A Minibinder for an OmpR/PhoB-Type Domain

Target, a bacterial OmpR/PhoB-type domain-containing protein: MRDKPHRLKDGDEIQIALCVRIGFVGADATLPLELTGPNRGLRIDTAAKRVFIGGHEMIPPLSVAQYMLLELLLDHKGKVVSRDEIVTAVWAEDEALGVSEQAIDALVRRLRERIAAIDPDHDYVVTVRGHGFRLDNR

Starting minibinder, 85 residues: SGLINIFRFRLRPDGAVINVTQRDAFDGELIAEFTQDVELRDNELAVKMERASIVFSFRDGLLVAATARDRQNRIRRELPYRVLN

In silico complex, binder last:
Amino acid sequence: MRDKPHRLKDGDEIQIALCVRIGFVGADATLPLELTGPNRGLRIDTAAKRVFIGGHEMIPPLSVAQYMLLELLLDHKGKVVSRDEIVTAVWAEDEALGVSEQAIDALVRRLRERIAAIDPDHDYVVTVRGHGFRLDNR
Amino acid sequence: SGLINIFRFRLRPDGAVINVTQRDAFDGELIAEFTQDVELRDNELAVKMERASIVFSFRDGLLVAATARDRQNRIRRELPYRVLN
Repeated sequence: MRDKPHRLKDGDEIQIALCVRIGFVGADATLPLELTGPNRGLRIDTAAKRVFIGGHEMIPPLSVAQYMLLELLLDHKGKVVSRDEIVTAVWAEDEALGVSEQAIDALVRRLRERIAAIDPDHDYVVTVRGHGFRLDNR
Repeated sequence: SGLINIFRFRLRPDGAVINVTQRDAFDGELIAEFTQDVELRDNELAVKMERASIVFSFRDGLLVAATARDRQNRIRRELPYRVLN
């Protein structure tokens, strides 16, 4: 719905809602917790959308955006993922038009914080200055 | 996923200081907040984003449109907006 023409006043707020696409990670989160593979490092059970670090499940689950970023980094197998690749992977095409530079940085920071809460001894998400980010998995 | 942008304007004769708050549309989580100081040019205020600019267009001092524009200033999408006051 569009508003009528409006004379802006100091302090006015305008809301723009970008994308009404309904899309969630569709994995069933009711599966039992199992430790698969090494008890070190970061792993994803992609069927269940469950994340493990050092054998400890990440609870509560990552946000959809955080999970998609982590999955993208893992799928690149330690190679650098650019900011443009992150926007493409994490936000739908219509949403991407409204994604700020700061939103990307905040997403990365929040993912780092969630990981550090479980394994503070290793920097999994590495900034590659001028190029993007990569996952340094153990 | 969905994205809600809220633009708060502090007006001056030749432009605005615009504070932008970005939230997830479903859980309301704050994604980012930042401020840009923008000049009024050709009756437009443009807020720069990663891939596009969000452009507020004025006619006779009235806000009449919001659009997303690419780096060549071509309109990619008209953006429905709501004045919150």

The site has two main parts. An exposed target strand, running from G11 to V20, pairs backbone to backbone with the binder's first strand. Beside it lies a largely helical surface, where the target's charged R83, D84, D94, E95 and E101 mingle with nonpolar V87, L97, V99 and I104. All structures and binding effects described here are computed, and none is measured.

Each mutant is compared with the baseline, the best design up to that point. Edits always refer to binder residues.

1. With I31→W, the modelled complex seems about as tightly bound. In the binder's third strand, isoleucine rests against target A103. The larger indole reaches target A65, W91 and L107 instead, while binder L63 and Y81 lose touch with target I14 and D3. The gains and losses may cancel, and I31 stays.

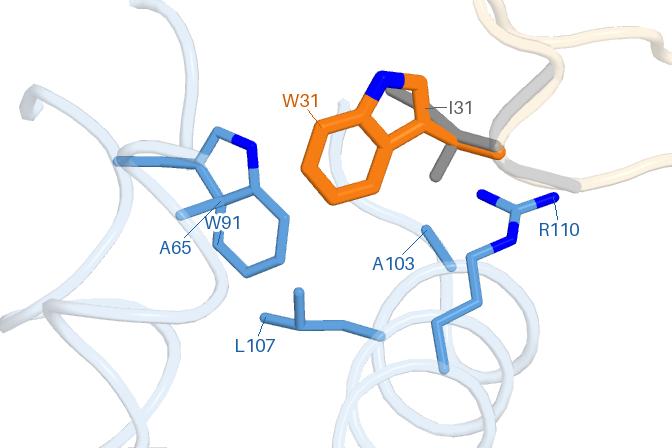
I31→W near target A65, W91, A103 and L107, with the old side chain gray, the new one orange and target residues blue. Throughout, dashed lines are the polar contacts of just the one model drawn; the description keeps to bonds found in a majority of the models.

2. For this binder, R77→L is predicted to hinder binding. The arginine, in the seventh strand, lies against target D94 and forms a salt bridge with it. Leucine cannot pair with a carboxylate, which may explain the setback, although the mutant cannot be placed reliably on the target. R77 is kept.

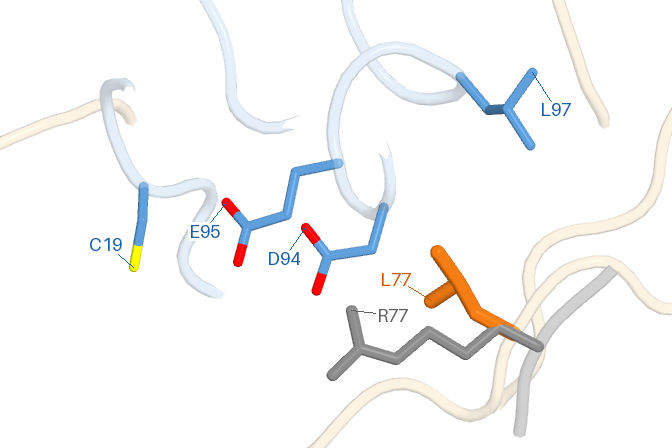
R77→L with target D94, E95 and L97.

3. A32→S is a predicted loss for binding. This third-strand alanine sits against target Q102 and A103. A hydroxyl in such a spot could be costly to shield from water, but the mutant's binding geometry is too uncertain to show a cause. The alanine remains.

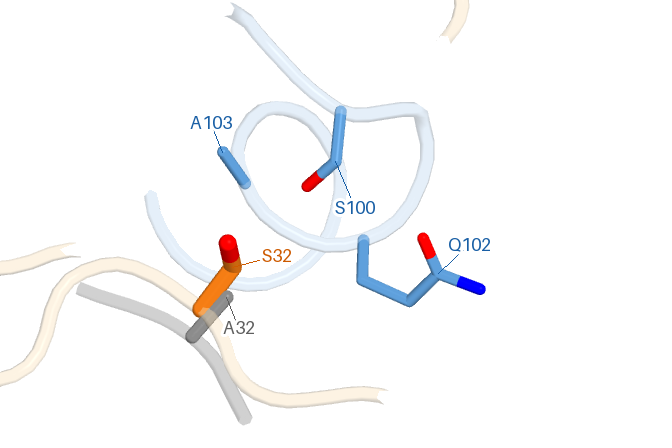
A32→S, laid onto the earlier design's pose, with target S100, Q102 and A103.

4. With N5→D + L11→I, the complex is expected to be more loosely bound. Both positions lie in the first strand. N5 pairs its backbone with target I16, while L11 covers target L8, K9 and D10 and hydrogen-bonds to D10 through its backbone. One edit adds charge and the other moves a branch closer to the main chain. No trustworthy arrangement emerges, so neither can be singled out, and both are dropped.

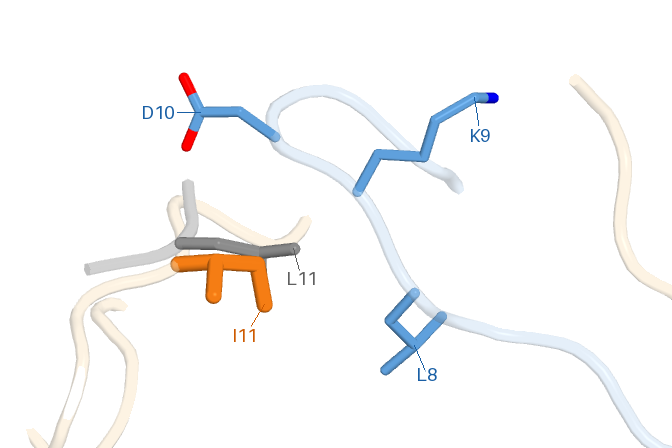
L11→I beside target L8, K9 and D10.

5. For this binder, A52→M + L62→Y hinders binding in the prediction. A52, in a loop, touches target L97, and L62, in the sixth strand, lies along target P5, H6 and R7. Both replacements are larger, so crowding is conceivable, but the model settles on no dependable placement. The baseline is unchanged.

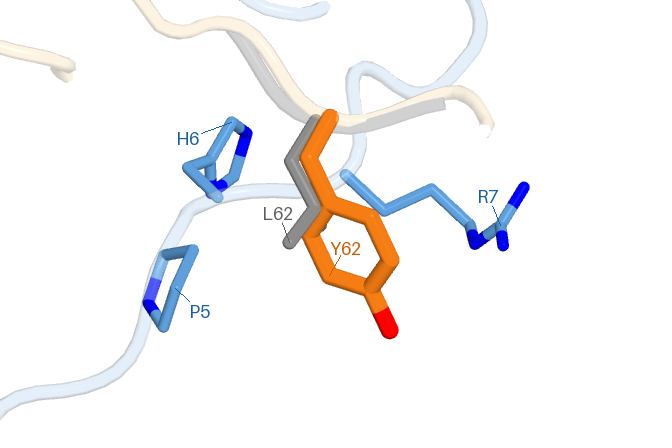
L62→Y alongside target P5, H6 and R7.

6. L79→K is a computed loss for binding. This loop leucine makes a hydrophobic contact with I16 on the target strand. Lysine would bring a charge to that nonpolar contact, a likely penalty, though how the mutant sits is unresolved. L79 is retained.

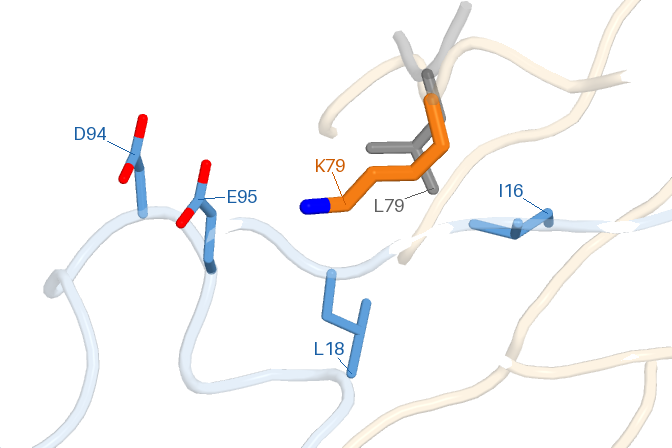
L79→K with target I16, L18, D94 and E95.

7. With S1→A + E50→Q, the predicted complex seems just as tightly bound. At the start of the first strand, alanine gives up serine's hydrogen bond to target E95 and touches target A65. The backbone bond from binder G2 to E95 also goes. In the loop, glutamine forfeits the salt bridge to target R83, but keeps the backbone pairing with V99 and the contact with I104, and adds V87. The salt bridge thus appears dispensable, at least in this combination. Neither edit is adopted.

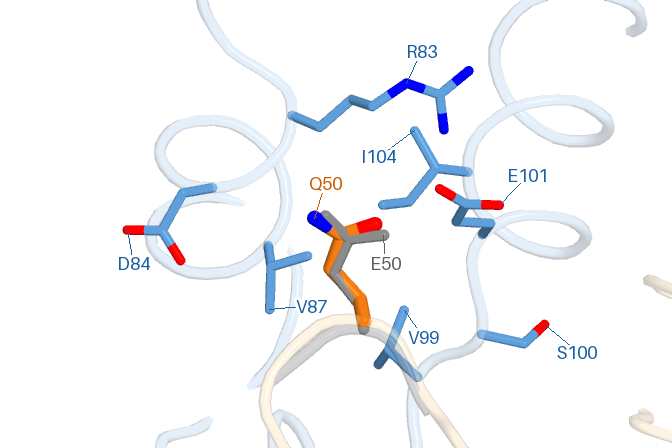
E50→Q among target R83, V87, V99 and I104.

8. For this binder, S1→R + N5→I is predicted to help binding. Arginine trades the hydrogen bond to target E95 for only glancing contact with residues such as target V20, V64 and M68. Isoleucine preserves the backbone pairing with target I16 and adds contact with target G98. Its branched, nonpolar side chain generally suits a strand, which makes it a plausible contributor, but the two effects cannot be separated. Both edits enter the baseline.

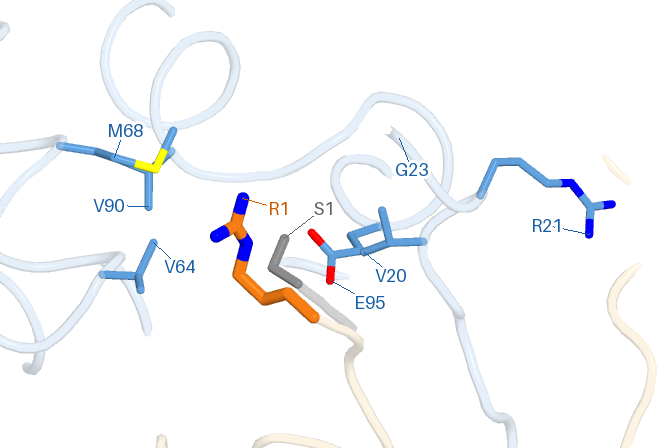
S1→R near target V20, V64, M68, V90 and E95.

9. E50→Y is a gain for predicted binding. The loop glutamate offers a salt bridge to target R83 and contact with I104. Tyrosine spreads across target R83, D84, V87, S100, E101 and I104, hydrogen-bonds to the backbone of D84, and retains the backbone pairing with V99. A broad ring with a polar tip appears to suit this mixed surface better than a charge does. Y50 is carried forward.

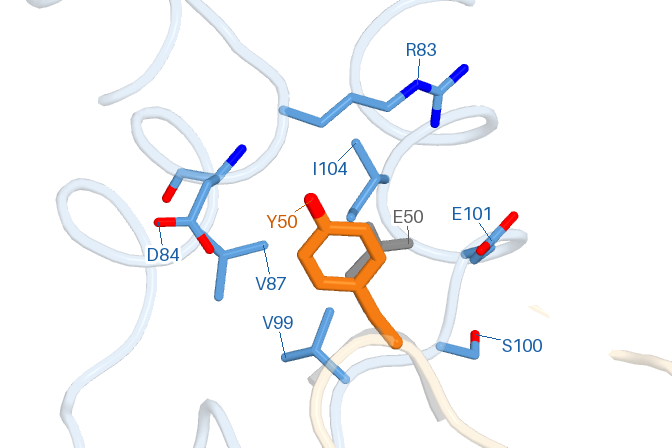
E50→Y amid target R83, D84, V87, S100, E101 and I104.

10. With A52→V, the computed complex seems about as tightly bound. Valine meets target L97 as alanine does in this loop, while binder A68 loses its own contact with L97. The extra methyl groups apparently fit but bring no net benefit, so the edit is left out.

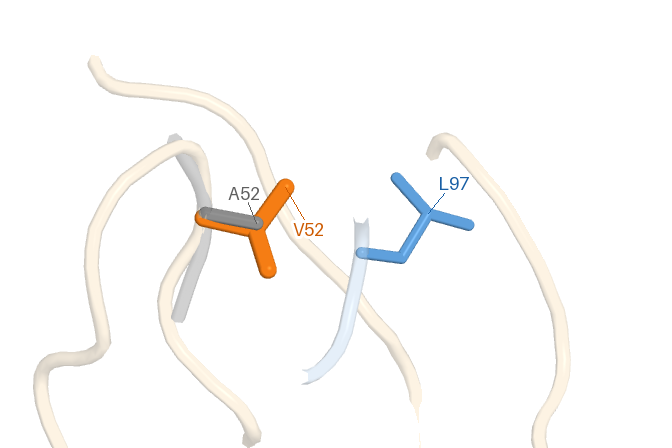
A52→V next to target L97.

11. For this binder, I4→V + R51→D is expected to hinder binding. In the first strand, valine keeps isoleucine's contact with target Q15. The loop arginine forms a salt bridge with target D84, hydrogen-bonds to the D84 backbone and to T88, and lies against V87, whereas aspartate finds no lasting partner. That points to the charge reversal as the likelier cause, without isolating it. The pair is discarded.

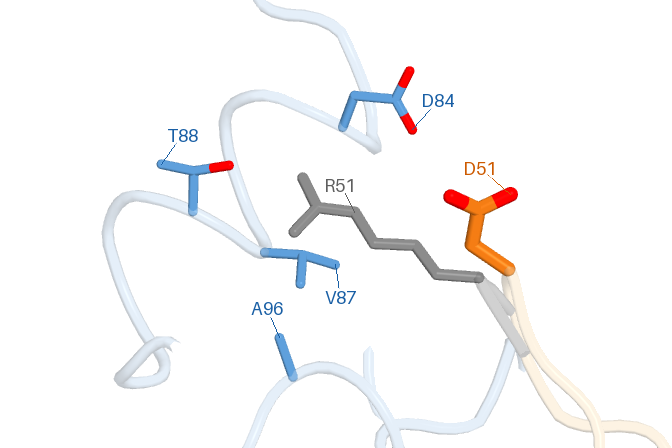
R51→D with target D84, V87 and T88.

12. R1→K is binding-neutral in the model. In the current baseline, the N-terminal arginine rests against target V64 and M68 and hydrogen-bonds to the backbone of V90. Lysine loses these contacts and pairs its backbone with target V20. The chain end seems able to exchange one attachment for another, and R1 stays.

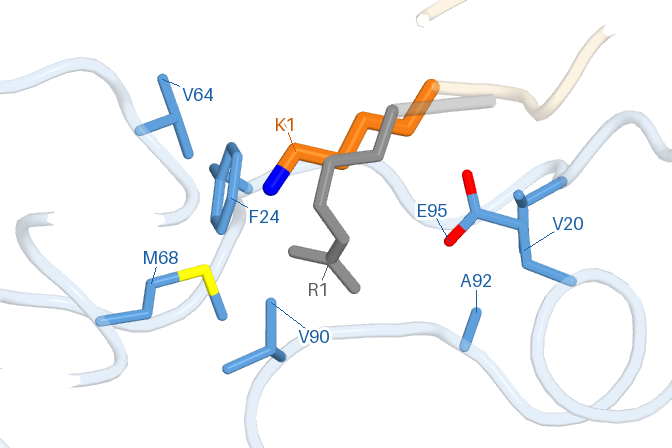
R1→K near target V20, V64, M68 and V90.

13. With I4→W + A68→F, the modelled complex seems far more loosely bound. Tryptophan in the first strand still touches only target Q15. Phenylalanine in the sixth extends alanine's contact with target L97 to L18 and G98. Some contacts appear elsewhere, but binder M49, F56 and D60 part from target G98, I16 and R7, respectively. The added bulk may disturb the fit, although which ring is responsible is unknown. Neither is kept.

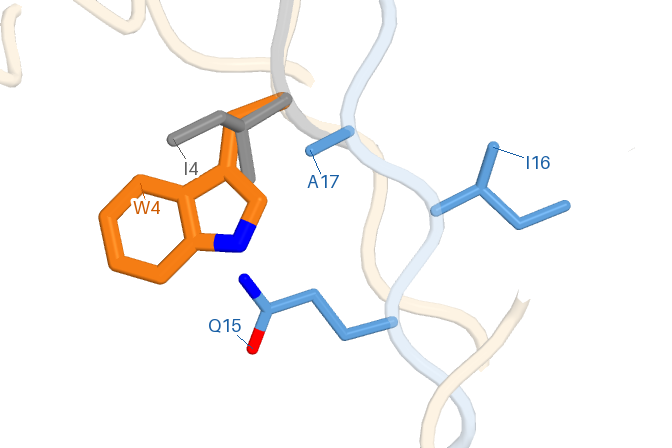
I4→W beside target Q15, I16 and A17.

14. For this binder, A52→Q hinders predicted binding. Glutamine still touches target L97, but nearby binder M49 loses contact with target G98 and V99, and binder R1 loses its hydrogen bond to target V90. Since valine is tolerated here, the longer side chain may be unsettling the loop. The baseline keeps alanine.

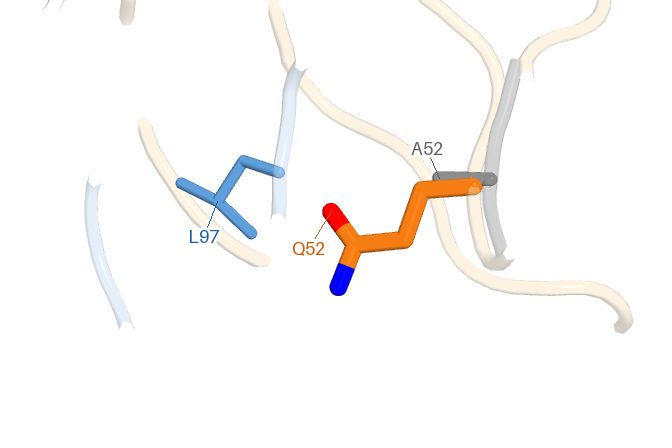
A52→Q against target L97.

15. I4→V is computed to be binding-neutral. The shorter first-strand side chain maintains contact with target Q15, and the lapse of the bond between binder R1 and target V90 has little apparent cost. This result implicates R51→D in the decline of mutant 11, which comes from the same baseline. I4 is retained.

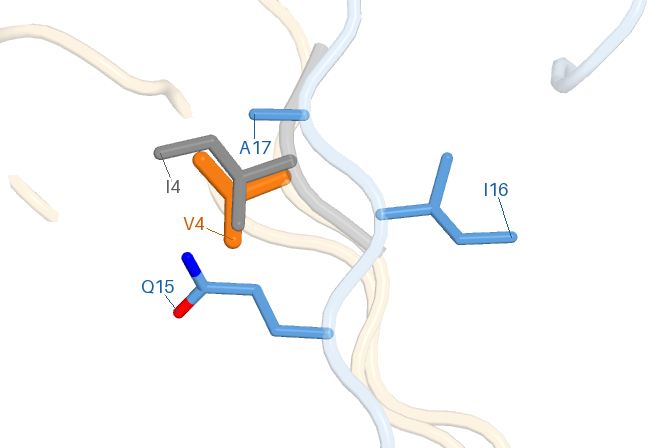
I4→V with target Q15, I16 and A17.

16. With A52→T, the predicted complex seems more tightly bound. Threonine keeps the loop's contact with the target's L97 and adds a hydrogen bond to its backbone, although binder M49 slips away from target V99. Valine has nearly the same shape and brings no gain, so the hydroxyl is the probable advantage. It is also held close to the main chain, unlike glutamine's amide. T52 joins the baseline.

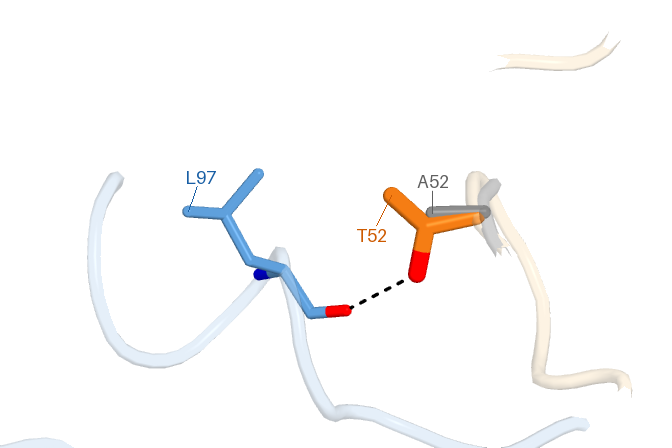
A52→T beside target L97.

17. For this binder, Y50→D is predicted to hinder binding severely. Aspartate preserves the loop's backbone pairing with target V99 and still touches S100, E101 and I104. However, it gives up the ring's contacts with target R83, D84 and V87, and puts a negative charge close to D84 and E101. The original glutamate is also acidic but reaches R83, so the shorter aspartate probably suffers repulsion without that compensation. Y50 stays.

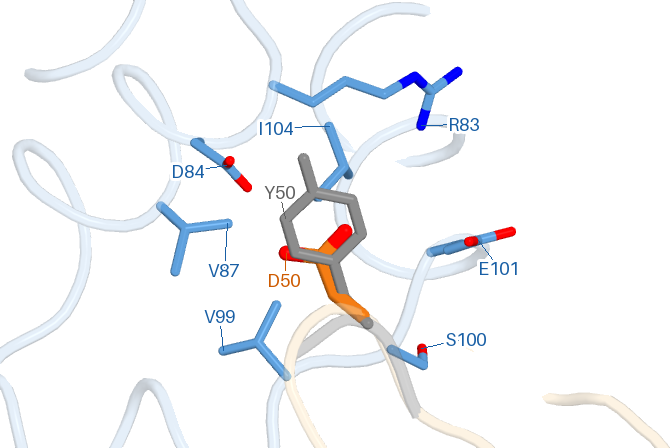
Y50→D among target R83, D84, V99, E101 and I104.

18. G2→N is a large loss for computed binding. Near the start of the first strand, glycine hydrogen-bonds through its backbone to target E95. Asparagine touches target C19 instead, and binder L3 also loses contact with E95. Mutant 7 lacks the same hydrogen bond without a comparable decline, so that loss alone is an unlikely explanation. The position may need glycine's small size or backbone freedom, and G2 is kept.

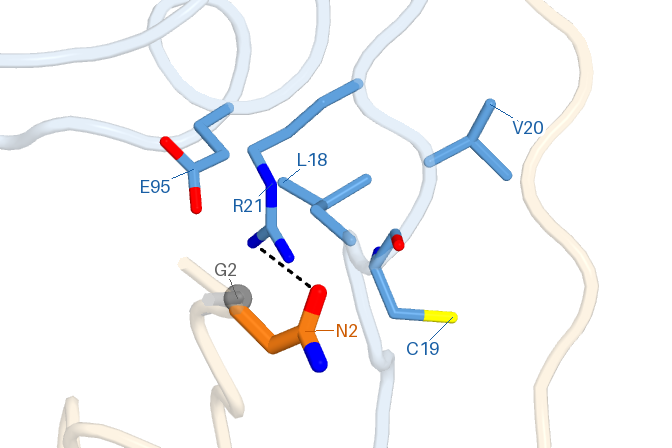
G2→N with target L18, C19, V20 and E95.

19. With R1→S + D27→T, the complex is expected to be more tightly bound. The restored serine keeps the backbone pairing with target V20 that arginine shows in this baseline, and regains the hydrogen bond to target E95. Binder M49 also recovers its contact with target V99. Position 27, in a loop, has no persistent contact with the target as either residue. The serine offers the visible explanation, but an indirect effect of threonine cannot be excluded. Both edits are adopted.

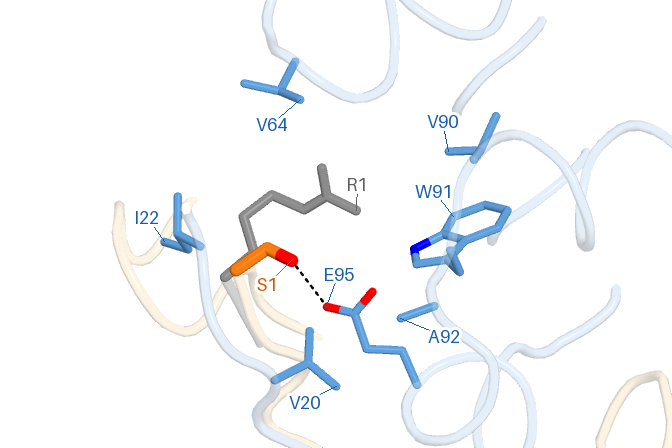
R1→S near target V20, V90 and E95.

Mutant 19 is the best design overall, with a confidently modelled interface and far better predicted binding than the starting design. Its net changes are N5→I + D27→T + E50→Y + A52→T.

Final sequence: SGLIIIFRFRLRPDGAVINVTQRDAFTGELIAEFTQDVELRDNELAVKMYRTSIVFSFRDGLLVAATARDRQNRIRRELPYRVLN

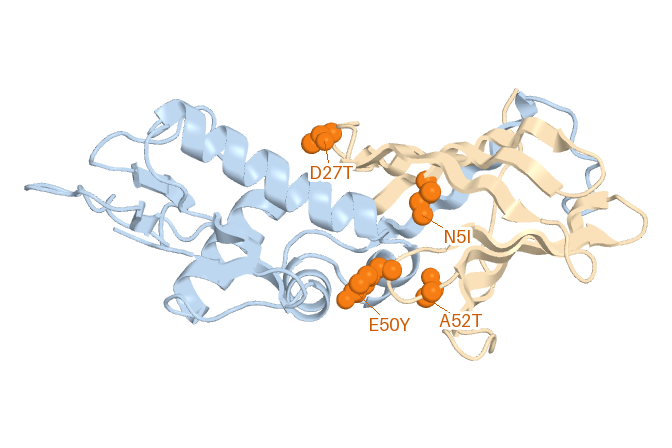
The whole final complex, with the target pale blue, the binder pale orange and side chains that differ from the start shown as orange spheres.

Against this target, the predictions favor a binder whose first strand pairs along the target's G11 to V20, with nonpolar binder residues such as F7, F9, F56 and L79 covering target L8, I14 and I16. Glycine is preferred at binder position 2, and position 4 accepts isoleucine or valine. Serine at position 1, isoleucine at 5 and threonine at 27 belong to the best design, though each is supported only as part of a paired change.

On the helical surface, the predictions favor an aromatic ring with a polar tip at binder position 50, arginine at 51 facing target D84, and a compact hydrogen-bond donor at 52 for the backbone of target L97. They also favor keeping alanine at binder position 32 and arginine at 77, opposite target D94. They disfavor aspartate at 50 or 51 near the target's acidic residues, lysine at 79, asparagine at 2, a long side chain at 52, and large rings introduced together at 4 and 68.